# Antibody contacts on a Liquorilactobacillus universal stress protein

The starting design is an antibody Fv that grips its target, a universal stress protein from Liquorilactobacillus, mainly through CDR-H2.

Target: MYKNILIGIDGSKQAKQAFEVGCNLAKVLSAKVSLLWVVNRDRSMDVSFGVGAEFYQDVADQAKEKIKPYQDAAKEKGVEVKAEVLIGNVKEVLSDTYPKEHQIDLIVIGQTGMNSIEKVVVGSHTSYVVRNSACDVLVVK

Starting design: VH: EVQLVESGGGLVQPGGSLRLSCAASGFTISDVIIHWVRQAPGKGLEWVASIFLQYFVTYYADSVKGRFTISADTSKNTAYLQMNSLRAEDTAVYYCAREEDPDIDYWGQGTLVTVSS VL: DIQMTQSPSSLSASVGDRVTITCRASQRLSRGSTVAWYQQKPGKAPKLLIYSATSLQSGVPSRFSGSRSGTDFTLTISSLQPEDFATYYCQQLRGTRSVTFGQGTKVEIK

The predicted pose of the binder on its target:
Amino acid sequence: MYKNILIGIDGSKQAKQAFEVGCNLAKVLSAKVSLLWVVNRDRSMDVSFGVGAEFYQDVADQAKEKIKPYQDAAKEKGVEVKAEVLIGNVKEVLSDTYPKEHQIDLIVIGQTGMNSIEKVVVGSHTSYVVRNSACDVLVVK
Amino acid sequence: EVQLVESGGGLVQPGGSLRLSCAASGFTISDVIIHWVRQAPGKGLEWVASIFLQYFVTYYADSVKGRFTISADTSKNTAYLQMNSLRAEDTAVYYCAREEDPDIDYWGQGTLVTVSS
Amino acid sequence: DIQMTQSPSSLSASVGDRVTITCRASQRLSRGSTVAWYQQKPGKAPKLLIYSATSLQSGVPSRFSGSRSGTDFTLTISSLQPEDFATYYCQQLRGTRSVTFGQGTKVEIK
């Protein structure tokens, strides 16, 4: 069935839920897990906050510390796991470039991210991944 | 309009703990950077901590690293400063402030923290 | 970390005087960093005057101006008014990684 599962991680509660579901599924299927935290960078944010590559690298460095507990938890469950933090366009990385490079056959992501005010709203990144991914996507509520 | 209201200040003994709140209105805290800045009596401004929720990052002044934790609750549109292992030199008025294009443009009125035996 | 050395620490001036306050960064500011100037009156929160080293904040009188030369930043009040007697701070903002204030300059009535 699924052999290579990608789990999208960020600092939100929804990402934690996606992790639990994705890891439990990977355990049952004996699948490999890629935990991926994408530090989203686009040109409009560079201009609005007056930031450049150094800022995004610092964000990535902090994310590397925050992804470690997820990696440890997956290993404790007996799941083969690797964790990665990338800087780039989150929509493109999750839906296309990372899955193609790593032969991902299932993407697991939360319904919403940190900025959601209402839980019934599907996040724009999640919406994009569902519409544009070549592989199956599991959206965790 | 845009408001920041600090609360939670008071008198505390050395080694004690206190949590400050910064209730925001007129904007969403996840869209901006929130800073805590303090001012000891008769002294200048000293930056303490920052949170940029959109990226899940926090920053601390060296003088408070390991003792203070900045956090936020987006459902309450409120930022927090958890202060542990308080020292006499932490006595100050604590301001929360917003950074949005291009610099820190709004400040609260401050809340007084007094650390003494 | 960047140190912001502000001078003078205090000055006395009369209404109508031209006042100049200088802030020196200990090294060249990195990309994404900027300097702002704040006014603070006793018992009040600081008020933003100048952002991005030279830009006047909305609602701030045009007698306030900011300038930059290398690592030197200057706040100028072209004709001091009674309401301008306050303490002024420069502030370096470095893309949320760290924030540094100058020590402050108290402007007093002569």

All structures and binding changes here are computational predictions, not observations. Antibody residues are marked HC (heavy chain) or LC (light chain) and numbered sequentially along each chain; unmarked residues are the target's.

HC Phe52 and HC Tyr55 meet a hydrophobic surface around Phe55, while HC Phe56 lies against Trp37 and the Asp10–Ser12 loop. The HC Thr58 backbone hydrogen-bonds to Gln62. Each mutant is compared with the parent sequence, the best design up to that point.

## The CDR-H2 aromatic residues

The first mutant combines HC Phe56→Thr, HC Val57→Thr and LC Arg97→Phe. HC Phe56 covers Trp37, Met114 and the Asp10 loop, HC Val57 contacts Val59 and Gln62, and LC Arg97 grazes Glu54 and Asp58. Predicted binding is greatly reduced, and the complex cannot be modelled reliably. Losing nonpolar surface from CDR-H2 is one plausible cause.

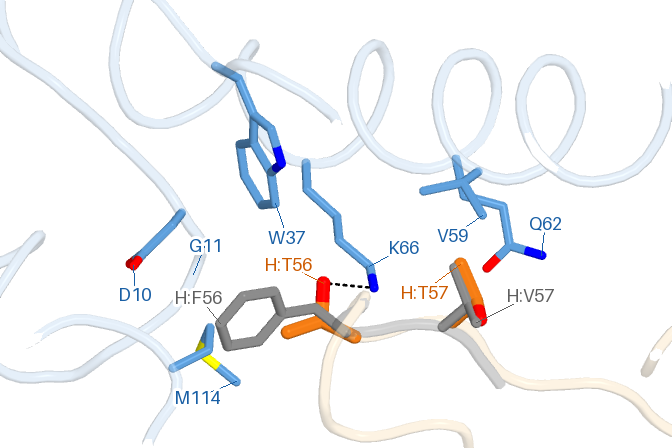
HC Phe56→Thr and HC Val57→Thr near Trp37, Val59 and Gln62, with old side chains gray, new ones orange and target residues blue. Throughout, dashed lines are the polar contacts of just the one model drawn; the description keeps to bonds found in a majority of the models.

Next come HC Ser30→Gly, HC Asp31→Gly, HC Tyr55→Asp and HC Tyr59→Pro. The first two positions only skim the target. HC Tyr55 sits among Val39, Phe55, Tyr56 and Val59 and hydrogen-bonds to the Asn40 backbone, while HC Tyr59 bonds to Asp58. Predicted affinity decreases sharply, leaving no trustworthy pose. A carboxylate probably suits the hydrophobic site poorly, and proline may distort the backbone.

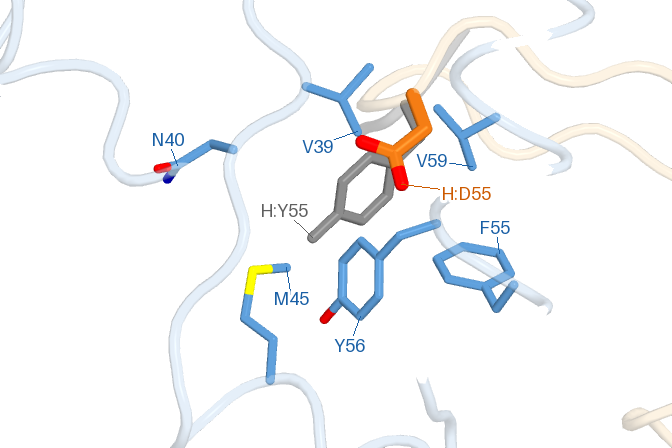
HC Tyr55→Asp, laid onto the earlier design's pose, near Asn40, Phe55 and Tyr56.

HC Phe52→Trp and HC Tyr59→His alter the rings that contact Phe49 and Phe55, and Asp58, respectively. This mutant is expected to be a much weaker binder, and its placement is uncertain. Tryptophan may be too bulky, or histidine too short to reach Asp58.

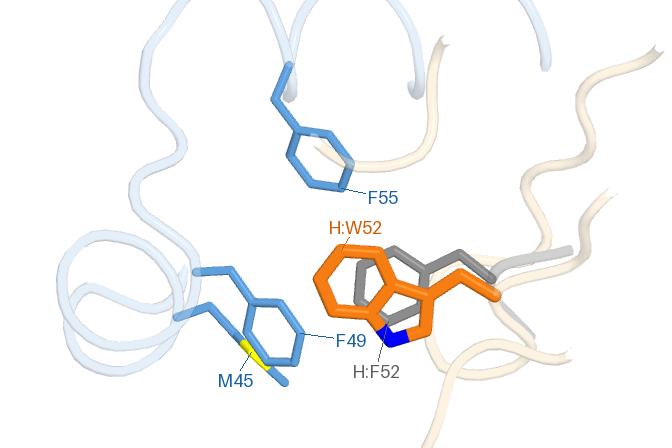
HC Phe52→Trp beside Met45, Phe49 and Phe55.

HC Tyr55→His changes the Asn40 partner again, alongside LC Gly32→Tyr and LC Gly95→Val, where the glycines brush Gly50 and the Val51/Phe55 surface, respectively. The predicted effect is strongly negative, with no dependable pose. Histidine may fill the hydrophobic site less well, although replacing either glycine could also strain a loop.

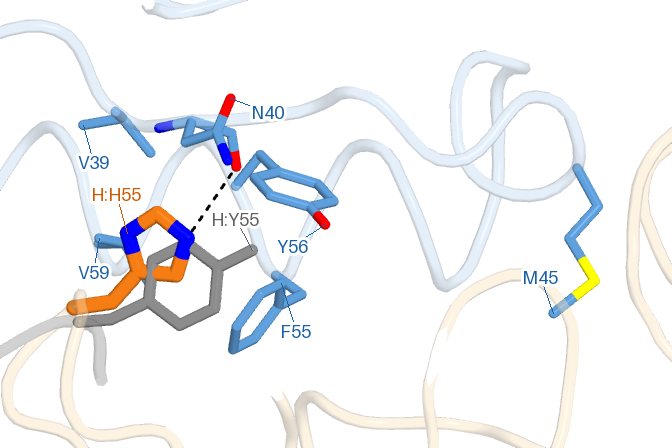
HC Tyr55→His near Val39, Asn40, Phe55 and Tyr56.

## Around Phe49, Phe55 and the acidic helix face

HC Ile33→Val trims a side chain resting on Phe49. It comes with HC Asp101→Glu and LC Thr96→Val, at positions in marginal contact with Ser48 and Phe55, respectively. Predicted binding is improved, and this becomes the parent sequence. HC Val33 keeps Phe49, HC Glu101 reaches Ser48 properly, and LC Val96 settles against Phe55. LC Arg94 gains a salt bridge to Glu54, while HC Tyr59 loses its bond to Asp58. Replacing a hydroxyl with a methyl beside an aromatic ring may help, but no mutation is isolated.

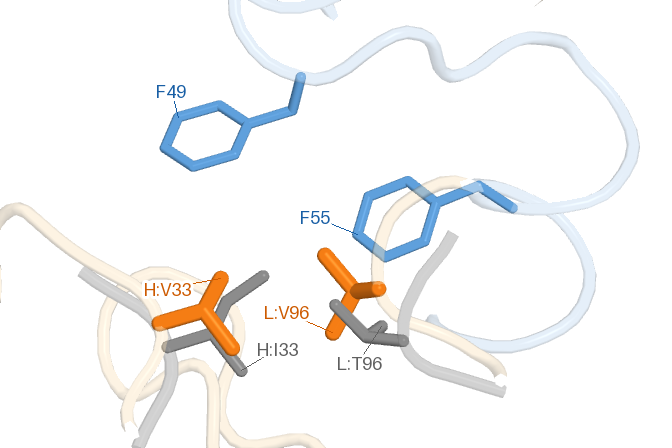
LC Thr96→Val and HC Ile33→Val with Phe49 and Phe55.

HC Phe52→Tyr and HC Phe56→His change the rings against Met45/Phe49/Phe55 and Trp37, while LC Arg97→Leu replaces a residue now salt-bridged to Glu54 and Asp58. The modelled interface deteriorates severely, and no pose is convincing. More polar rings and the lost positive charge could each be responsible.

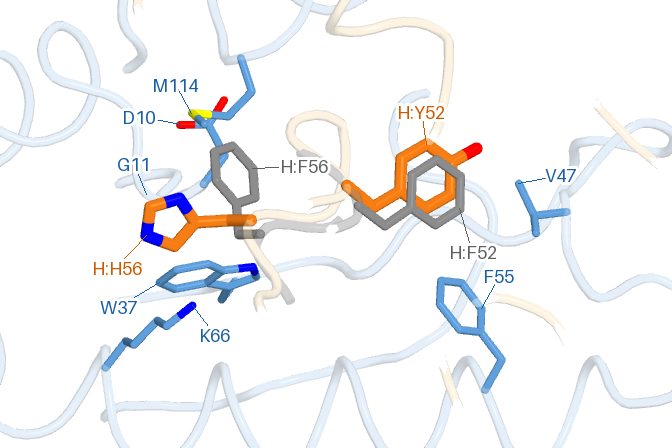
HC Phe56→His and HC Phe52→Tyr near Trp37, Val47 and Phe55.

Another mutant carries HC Ser30→Asn at the fringe near Asn115, HC Val33→Met against Phe49, and HC Phe56→Tyr against Trp37. Predicted affinity decreases greatly. HC Tyr56 preserves the old ring's contacts and HC Asn30 grazes Met114, but HC Met33 has no lasting contact. The antibody shifts, separating LC Val96 from Phe55 and LC Arg94 from Glu54, although HC Tyr59 regains its Asp58 bond. The longer methionine may fit poorly beside Phe49.

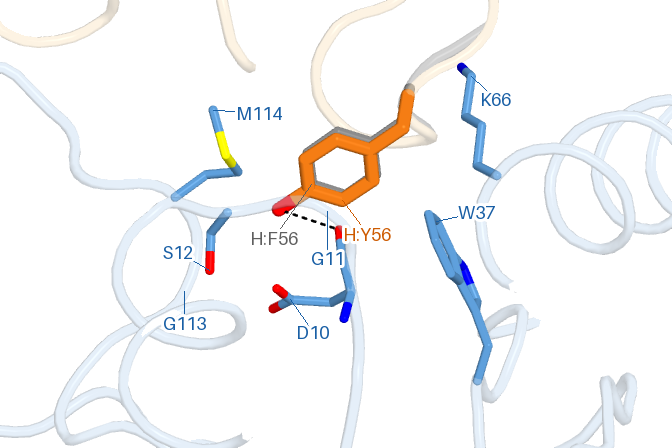
HC Phe56→Tyr among Asp10, Gly11, Ser12, Trp37 and Met114.

HC Phe52→Ile, HC Tyr59→Arg and LC Arg97→Ile replace, in turn, the ring against Met45, Phe49 and Phe55, a tyrosine now only loosely near Asp58, and a partner of Glu54 and Asp58. Predicted binding is heavily reduced, without a reliable pose. Isoleucine cannot form salt bridges, and an arginine at HC position 59 apparently does not rescue the combination.

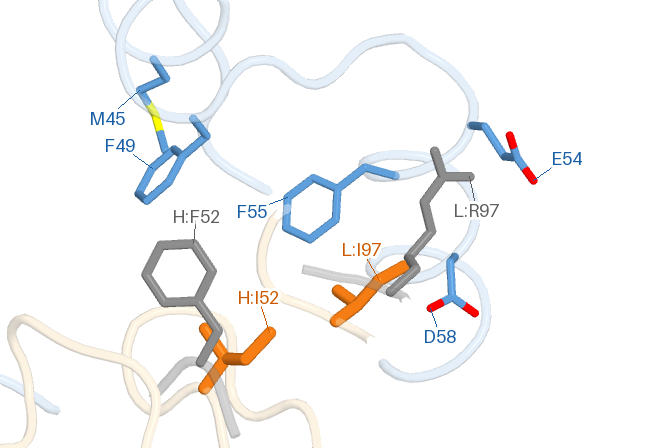
LC Arg97→Ile and HC Phe52→Ile near Phe49, Glu54, Phe55 and Asp58.

HC Phe52→Leu and LC Arg97→Lys revisit two of those sites, together with HC Glu99→Gln, which contacts Phe49, and LC Ser98→Thr, which has no regular partner. The predicted effect is positive, and all four are carried forward. LC Lys97 retains the salt bridges, HC Gln99 stays on Phe49, HC Leu52 keeps only Phe55, and LC Thr98 remains out of contact. Keeping the cation while removing an acid beside Phe49 may contribute, though no new contact explains the gain.

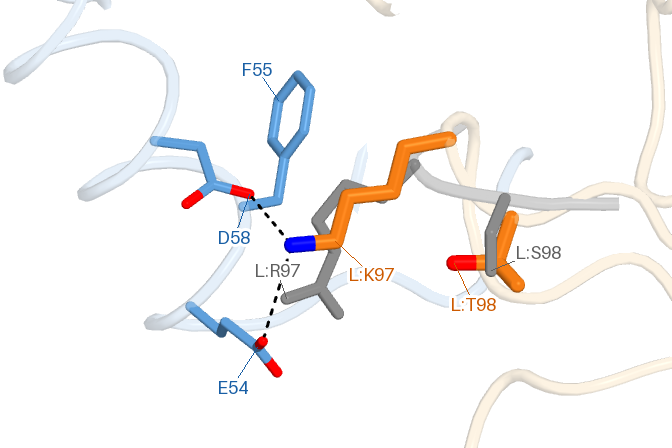
LC Arg97→Lys and LC Ser98→Thr near Glu54, Phe55 and Asp58.

## The Ser48–Gly52 stretch and neighbouring contacts

HC Gln54→Ser changes a residue with no persistent contact in this parent, and LC Gly32→Tyr adds a ring where glycine skims Phe49 and Gly50. Predicted binding is essentially unchanged, so the parent stays. LC Tyr32 lies on Gly50 and Val51, and HC Ser54 grazes Asn115. The added contact brings no evident net benefit in this pairing.

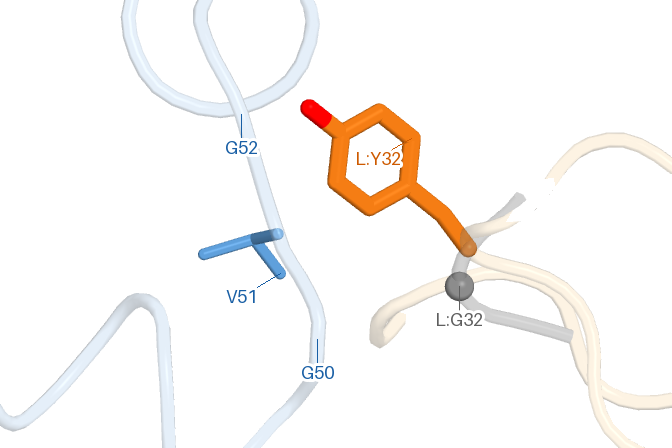
LC Gly32→Tyr beside Gly50, Val51 and Gly52.

LC Gly32→Tyr returns with HC Leu52→Phe, at the Phe55 contact, and HC Pro102→Ile, where proline just reaches Ser48. The modelled interface improves, giving a new parent sequence. HC Phe52 recovers Met45 and Phe49, LC Tyr32 spans Gly50 to Gly52, and HC Ile102 forms a backbone-to-backbone hydrogen bond with Ser48. Unlike proline, isoleucine has an amide hydrogen to donate, which may explain that bond. HC Tyr59 re-engages Asp58, while HC Tyr55 loses Val39 and HC Gln99 loses Phe49.

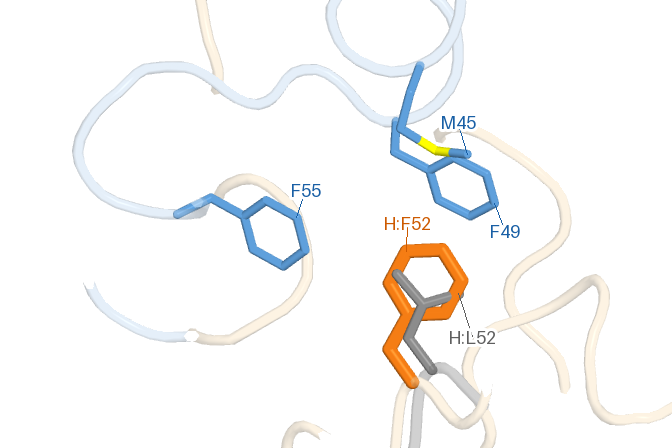
HC Leu52→Phe against Met45, Phe49 and Phe55.

HC Asp31→Gln, at the edge of Phe49, accompanies HC Phe52→Asn in the hydrophobic patch and HC Val57→Ala against Phe55, Val59 and Gln62. A far weaker binder is expected, and no pose is credible. Both CDR-H2 mutations remove nonpolar bulk, which probably leaves the patch poorly covered.

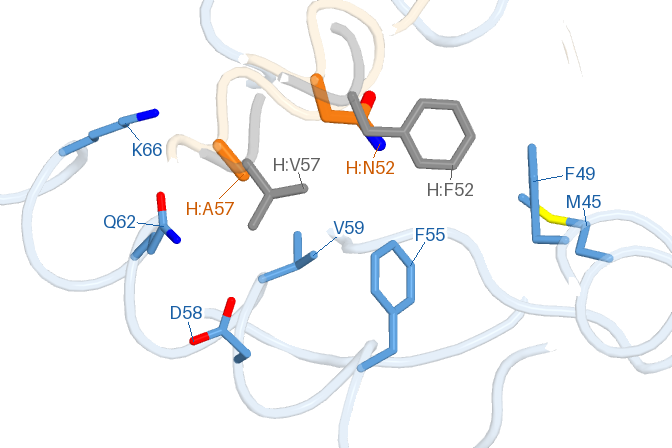
HC Val57→Ala and HC Phe52→Asn near Phe49, Phe55, Val59 and Gln62.

HC Leu53→Pro replaces a side chain that brushes Met114, and LC Ser30→Asp changes one with no consistent contact. Predicted affinity increases, and both mutations join the parent sequence. Neither new residue holds onto the target, so contacts do not explain the gain. Proline might stiffen CDR-H2 in a useful shape.

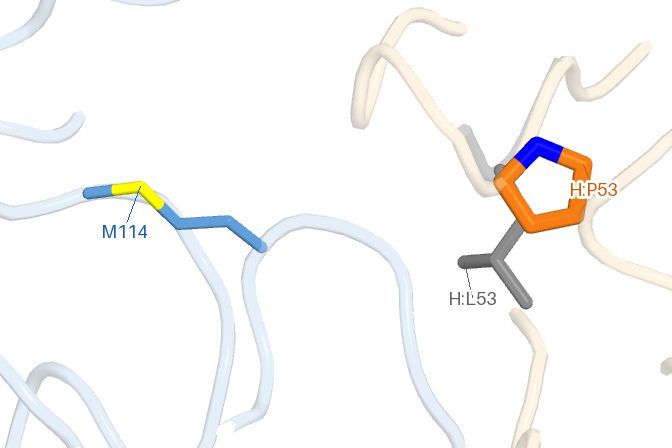
HC Leu53→Pro near Met114.

HC Val57→Ile enlarges the contact with Val59 and Gln62. It is combined with HC Ile102→Asn, at Ser48 and Phe49, and LC Tyr32→Trp, over Gly50 to Gly52. Predicted binding is reduced. HC Ile57 adds Phe55 and Asp58, while HC Tyr59 no longer rests on Asp58. HC Asn102 keeps the Ser48 bond and adds one to the Gly50 backbone but loses Phe49, and LC Trp32 covers only Gly50. The lost packing may outweigh the additions.

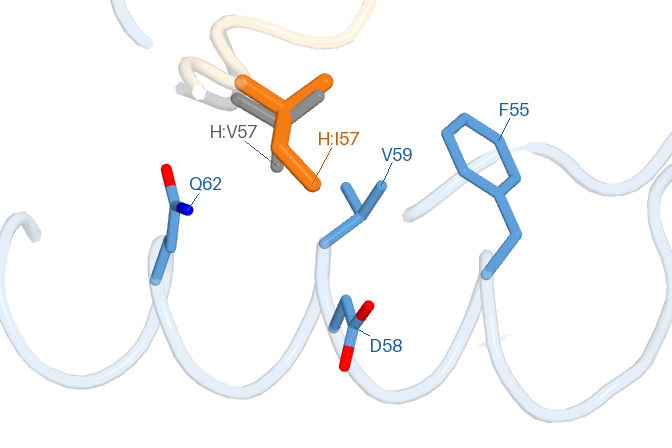
HC Val57→Ile near Phe55, Asp58, Val59 and Gln62.

## The Asn40, Ser48 and Glu54 contacts

HC Tyr55→Leu, HC Glu101→Phe and LC Arg94→Phe replace the partners of Asn40, Ser48 and Glu54, respectively. The predicted effect is negative. HC Leu55 keeps Met45, Phe55 and Val59 but loses Tyr56 and the Asn40 bond. HC Phe101 still meets Ser48, whereas LC Phe94 disengages. HC Phe52 also loses Phe55, and HC Tyr59 loses Asp58. Nonpolar bulk seems a poor substitute for these polar links.

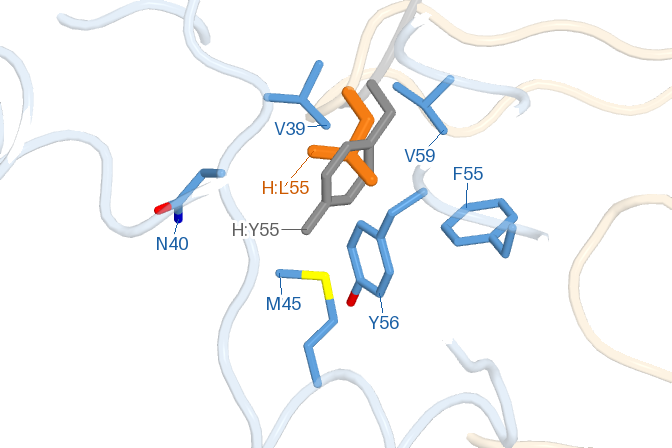
HC Tyr55→Leu near Asn40, Met45, Phe55, Tyr56 and Val59.

HC Glu101→Leu and LC Arg94→Asn change the Ser48 and Glu54 partners while leaving HC Tyr55 intact. This mutant is expected to be a weaker binder. HC Leu101 maintains the Ser48 contact, but LC Asn94 makes no stable contact, and HC Tyr59 packs less closely with Asp58. The missing salt bridge is the likeliest cause, though both mutants lacking it also lack HC Glu101.

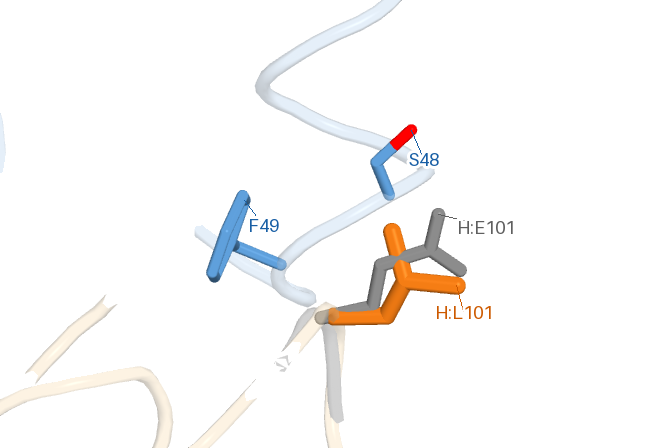
HC Glu101→Leu beside Ser48 and Phe49.

HC Ile102→Leu and LC Tyr32→Met alter the residues at Ser48/Phe49 and Gly50–Gly52. Predicted affinity is about the same, and the parent is retained. HC Leu102 keeps the backbone bond and Phe49 and adds packing with Ser48, while LC Met32 reaches only Gly50. Either both substitutions are tolerated or their effects cancel.

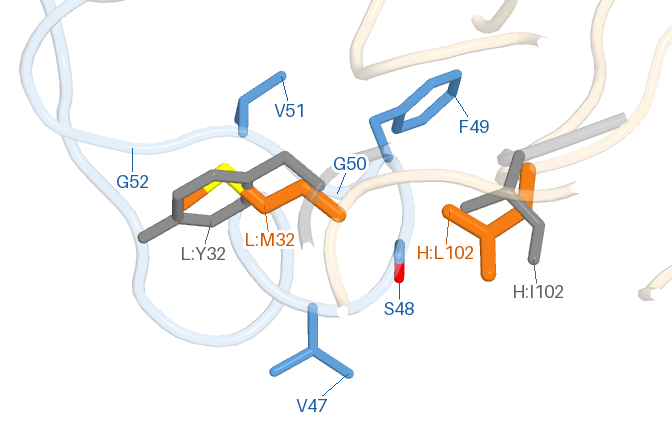
HC Ile102→Leu and LC Tyr32→Met along Val47 to Gly52.

## What the target favors

The best design is the parent established by HC Leu53→Pro and LC Ser30→Asp. It also carries HC Val33, Gln99, Glu101 and Ile102, and LC Tyr32, Val96, Lys97 and Thr98. Its interface is modelled with confidence, and predicted binding is greatly improved over the start.

Final design: VH: EVQLVESGGGLVQPGGSLRLSCAASGFTISDVVIHWVRQAPGKGLEWVASIFPQYFVTYYADSVKGRFTISADTSKNTAYLQMNSLRAEDTAVYYCARQEEIDIDYWGQGTLVTVSS VL: DIQMTQSPSSLSASVGDRVTITCRASQRLDRYSTVAWYQQKPGKAPKLLIYSATSLQSGVPSRFSGSRSGTDFTLTISSLQPEDFATYYCQQLRGVKTVTFGQGTKVEIK

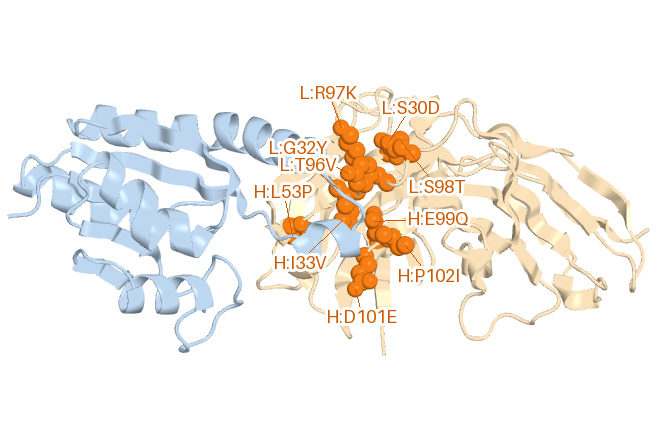
The final complex, with the target pale blue, the antibody pale orange and side chains that differ from the start as orange spheres.

Because mutations came in groups, preferences at single positions remain inferences. The predictions favor an aromatic CDR-H2 core: HC Phe52 over Met45, Phe49 and Phe55, HC Tyr55 reaching the Asn40 backbone, and HC Phe56 against Trp37 and the Asp10 loop. Leucine is tolerated at HC position 52. Compact valines at HC 33, HC 57 and LC 96 suit the surrounding nonpolar surface, and HC Tyr59 supplies a hydrogen bond to Asp58.

At the rim, the predictions favor cations at LC 94 and LC 97 facing the acidic Glu54 and Asp58, with HC Glu101 beside Ser48. HC position 102 suits isoleucine or leucine, which cover Phe49 while the backbone bonds to Ser48. LC Tyr32 covers Gly50–Gly52, although its own benefit is unproven.

The changes to avoid are those recurring in mutants with weaker predicted binding: more polar side chains in the aromatic core, loss of HC Tyr55, and neutral replacements for either light-chain cation.